User: What surface does this nanobody cover on its target, a lipocalin-like domain-containing protein from Chryseobacterium?

Target: MKNIFLCSGILICLSFSEFQKNEFLGNWNIIDSYNIEETGVKEIALHSMIKKKITEQRSQIIFTADSIMIKQNDIISDRSKVRDLRKINRDSLVFKFDDHIASFRLKNNRTGILTVDKKAVFHIEK

Starting nanobody: QVQLVESGGGLVQAGGSLRLSCGASGTTSTFTLMGWYRQASGKQRELVASIFSNGSTNYADSVKGRFTISRDNAKNTVYLQMNSLKPEDTAVYYCKALRLTWLVLTSYWGQGTQVTVSS

Expert: It covers a helical stretch, including target K42, E43, L46 and I50, and neighbouring strands bearing I68, I70, F97, V116 and F122. The binder's CDR3 lays W102, L103 and V104 against those strands, while its K96 and R99 form salt bridges with target E43 and D99. Numbering is sequential along each chain and follows no antibody scheme. All structures and outcomes here are computed, with effects judged by a predicted interface score and nothing measured.

User: What do the binder edits N58→D and L98→F do together?

Expert: N58 in CDR2 grazes target K42, and L98 in CDR3 rests on target E43. The variant is superior by the score and becomes the template, the running best that receives further edits. D58 forms a salt bridge with target K42, and F98 spreads over target K42, E43 and L46. Charge pairing and broader packing may both help, though neither is isolated here.

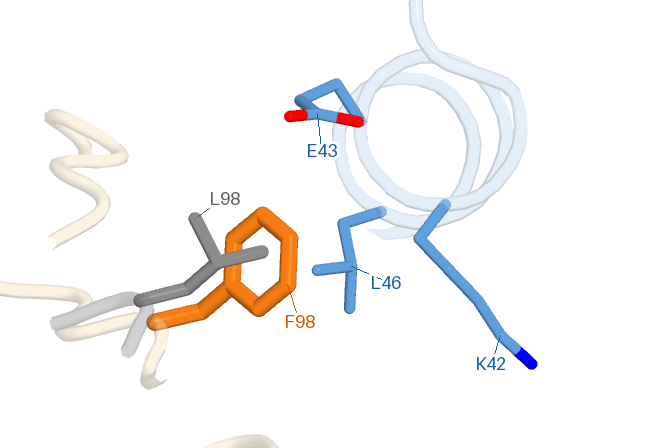
L98→F beside target K42, E43 and L46, with the old side chain gray, the new one orange and target residues blue. Each close-up shows one of several predicted models, with close polar atoms joined by dashes; the text goes by what most predictions agree on, which may be fewer bonds.

User: How about L100→F with V104→I?

Expert: In CDR3, L100 touches target I50, and V104 touches target V116, A120 and F122. By the score, this pair is inferior to the template. Both positions keep their partners, but binder F98 loses target K42 and binder L105 loses target H47. The extra bulk may shift the loop.

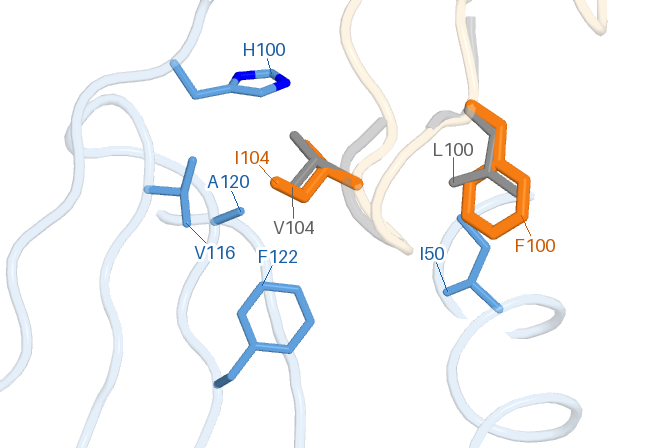
L100→F and V104→I among target I50, H100, V116, A120 and F122.

User: And V104→I alone?

Expert: V104 again starts against target V116, A120 and F122. The score is about level, so the template stays. I104 keeps those contacts, although binder W102 loses target H100. Isoleucine seems tolerated, which points to L100→F, alone or in combination, for the previous decline.

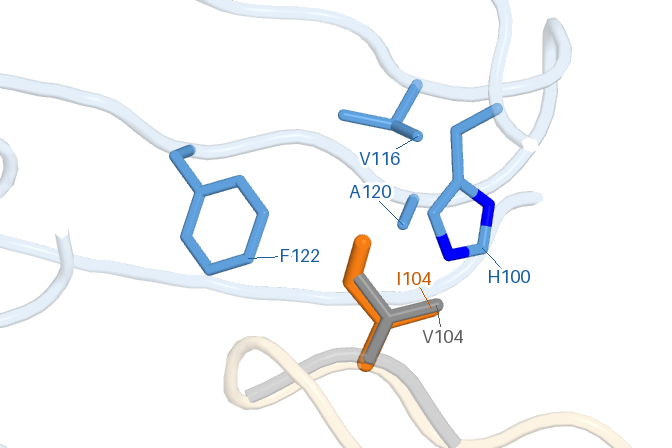
V104→I near target H100, V116, A120 and F122.

User: What if S50→A and F98→L accompany V104→I?

Expert: S50 in CDR2 hydrogen-bonds to target K42, F98 covers target K42, E43 and L46, and V104 lies on the strands. This variant scores as inferior and is dropped. A50 has no stable partner, L98 reaches only target E43, and I104 keeps valine's contacts. The lost hydrogen bond, the reduced packing or both are probably responsible.

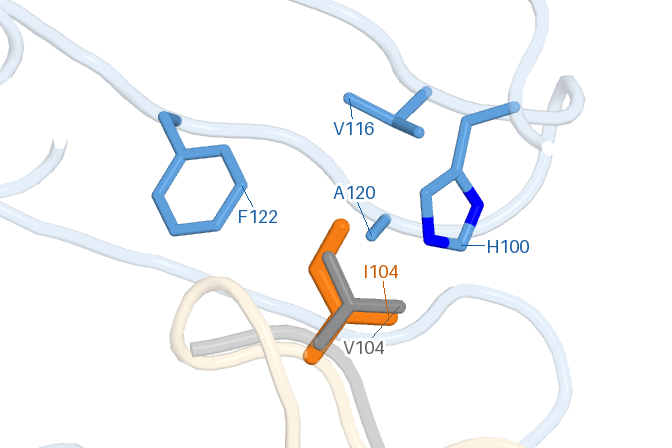
The V104→I edit of this variant, with target H100, V116, A120 and F122.

User: What happens with S29→D?

Expert: S29 in CDR1 has no lasting contact with the target. The score hardly moves, and the template keeps serine. D29 finds no partner either, so its charge is probably too distant to matter.

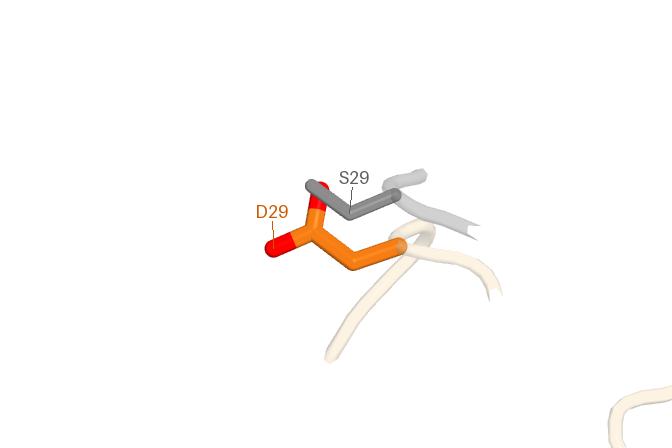
S29→D, with no target residue near enough to draw.

User: And L33→T?

Expert: L33 in CDR1 lies against target K42 and L46. Threonine is far inferior by the score, so leucine stays. The variant cannot be placed reliably on the target, leaving its contacts unknown. A short, polar side chain may fail to fill the space beside the helix.

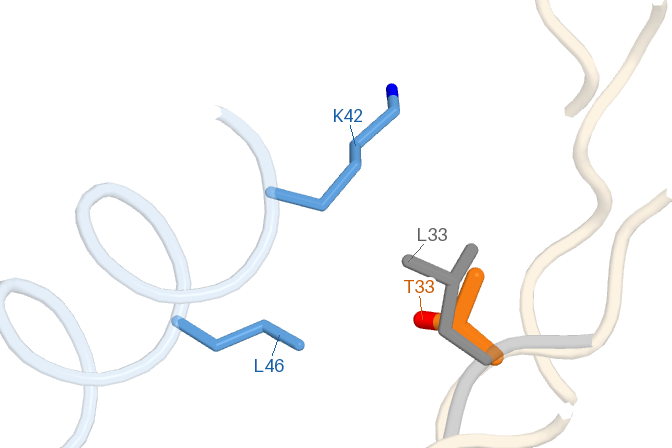
L33→T laid onto the template's pose, beside target K42 and L46.

User: What about F52→I, L105→F and T106→I together?

Expert: F52 in CDR2 contacts target L46. In CDR3, L105 meets target L46 and H47, and T106 brushes target H100. The score puts the variant far below the template, and it is set aside. No dependable binding arrangement emerges. Reshaping the packing around target L46 could be the cause, but no single edit can be blamed.

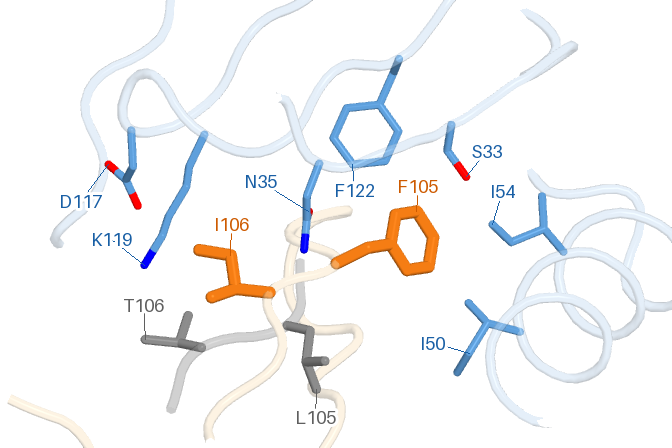
L105→F and T106→I with target S33, N35, I50, I54, D117, K119 and F122.

User: What does F52→I do by itself?

Expert: It replaces the ring resting on target L46. The result is inferior by the score, so F52 remains. I52 makes no persistent contact, and binder L33, S50 and F98 lose their contacts with target K42. The ring likely helps seat this whole patch. The decline is smaller than with all three edits, suggesting that the CDR3 pair adds harm there.

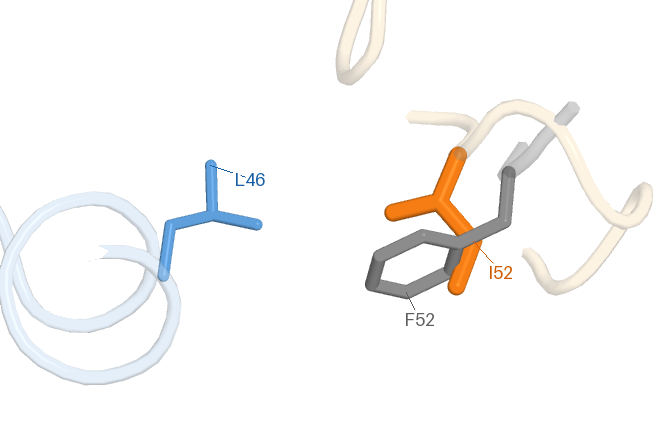
F52→I next to target L46.

User: How does D58→W fare?

Expert: D58 holds a salt bridge to target K42. Tryptophan proves inferior by the score and is not kept. W58 only skims that lysine, and binder S50 and F98 lose their hold on it. A large neutral ring apparently cannot replace the negative charge.

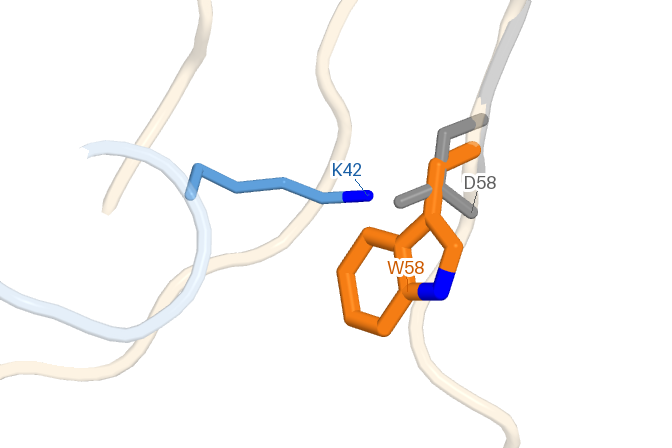
D58→W next to target K42.

User: And S50→D?

Expert: S50 makes a hydrogen bond with target K42. Superior by the score, this variant becomes the template. D50 forms a salt bridge to that lysine alongside binder D58, and binder L105 gains contact with target I50. Aspartate probably suits the positive charge better than a neutral hydroxyl, while the earlier alanine offers no polar group at all.

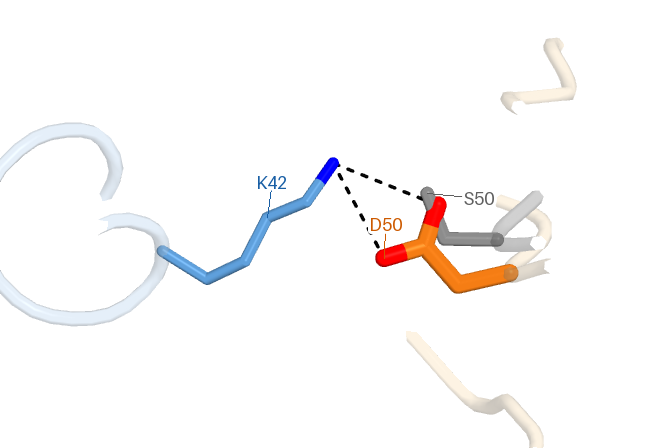
S50→D next to target K42.

User: What comes of L100→D, W102→F and V104→I?

Expert: L100 touches target I50, and V104 touches target V116, A120 and F122. W102 lies across target I68 to I70, D78 to S80, F97 and H100, and hydrogen-bonds to target D98. The combination is superior by the score, and all three edits enter the template.

D100 still meets target I50 and adds a salt bridge to target K53. F102 keeps most of tryptophan's packing and has a backbone hydrogen bond to target D78, but lacks the bond to target D98. I104 now contacts target F97, H100, V116 and F122. The added charge pair may help, and the smaller ring may make room for isoleucine, which changes little alone. The credit cannot be divided.

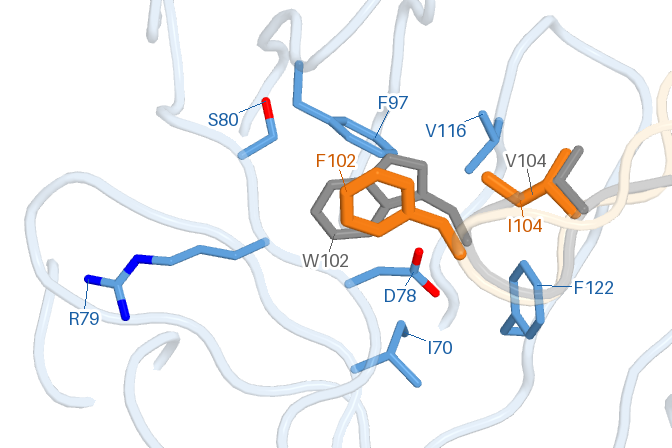
W102→F and V104→I among target I70, D78, R79, S80, F97, V116 and F122.

User: What about I104→N with L105→K?

Expert: I104 sits among target F97, H100, V116 and F122, while L105 now touches target E43, L46 and I50. By the score the variant is greatly inferior, and the template stands. Its placement is too uncertain to assign contacts. Burying polar and charged groups against this mostly nonpolar surface is likely costly, though either edit could dominate.

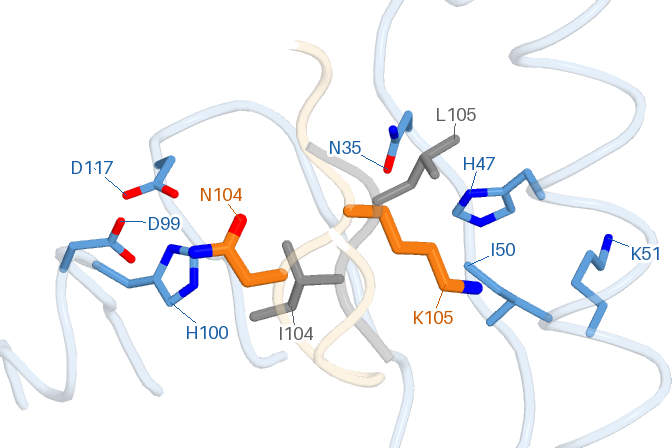
I104→N and L105→K laid onto the template's pose, with target N35, H47, I50, K51, D99, H100 and D117.

User: And F31→I?

Expert: F31 in CDR1 has no consistent target partner. The two designs score about alike, and phenylalanine stays. I31 also makes no stable contact, so this position appears to lie outside the interface.

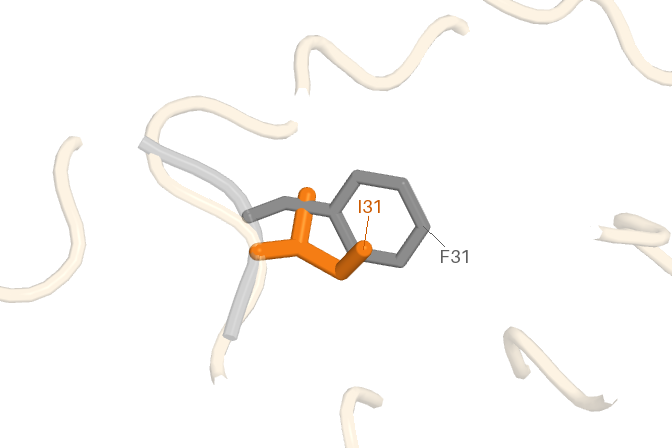
F31→I, with no target residue close enough to show.

User: What does L33→E do?

Expert: In this template, L33 rests on target L46. Glutamate comes out inferior by the score and is not adopted. E33 forms a salt bridge with target K42, but no longer touches target L46, and binder D58 loses its own bridge. The edit seems to trade one charge pair for another while giving up packing. Together with threonine's result, this suggests a need for leucine's nonpolar bulk.

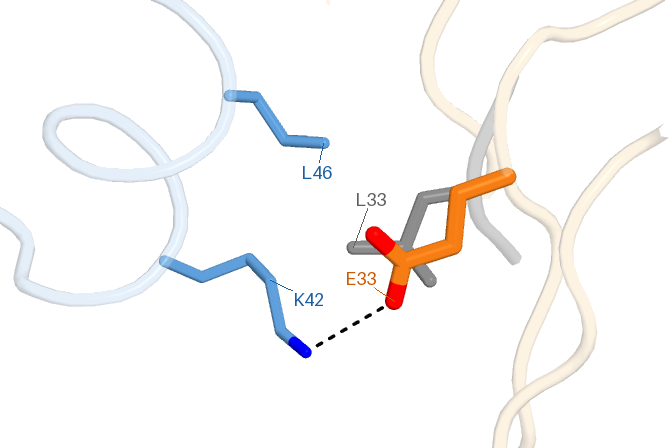
L33→E beside target K42 and L46.

User: How about T101→R with T106→D?

Expert: In CDR3, T101 lightly touches target D78 and D98, and T106 just reaches target H100. The score is essentially unchanged, so the template keeps both threonines. R101 forms salt bridges with both of those aspartates, while D106 hydrogen-bonds to target H100 but sits near the like charge of target D117. Repulsion may cancel the gains, or these polar contacts may simply add little.

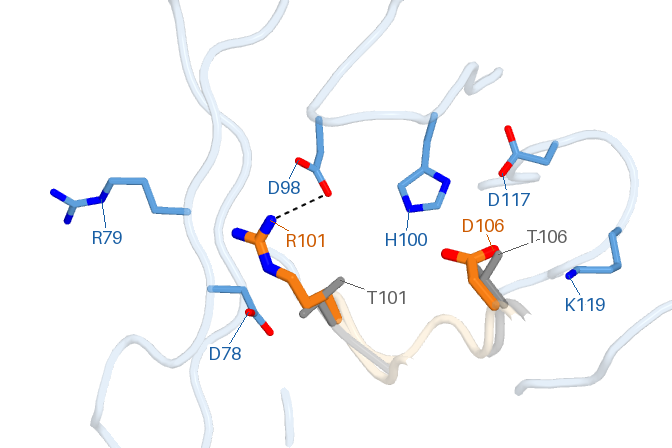
T101→R and T106→D with target D78, R79, D98, H100, D117 and K119.

User: Which design is best overall, and what does this target want from a binder?

Expert: The best carries S50→D, N58→D, L98→F, L100→D, W102→F and V104→I. It is far superior to the start by the score, and its interface is predicted with confidence.

Final nanobody: QVQLVESGGGLVQAGGSLRLSCGASGTTSTFTLMGWYRQASGKQRELVADIFSNGSTDYADSVKGRFTISRDNAKNTVYLQMNSLKPEDTAVYYCKAFRDTFLILTSYWGQGTQVTVSS

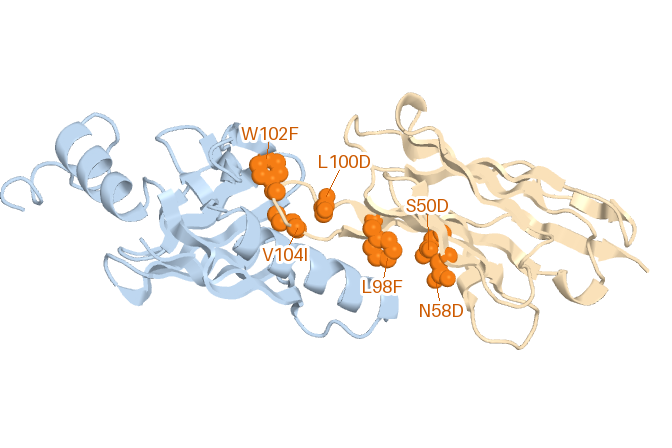
The whole final complex, with the target pale blue, the binder pale orange and side chains that differ from the start as orange spheres.

The predictions favor aspartates at binder positions 50 and 58 around target K42, with binder L33, F52 and F98 supplying nonpolar and aromatic packing around target L46. They also favor a hydrophobic run in CDR3, F102, L103, I104 and L105, spanning the strands and helix. Binder K96, R99 and D100 complement target E43, D99 and K53, though their separate contributions are untested, as is that of binder L103.

On the binder, the predictions argue against polar residues at 33, losing the ring at 52, a bulky neutral residue at 58, enlarging 100 and 104 together, and making both 104 and 105 polar. The edits at 29 and 31 offer little, and an added salt bridge need not help when it displaces another or comes with a like-charge pairing nearby.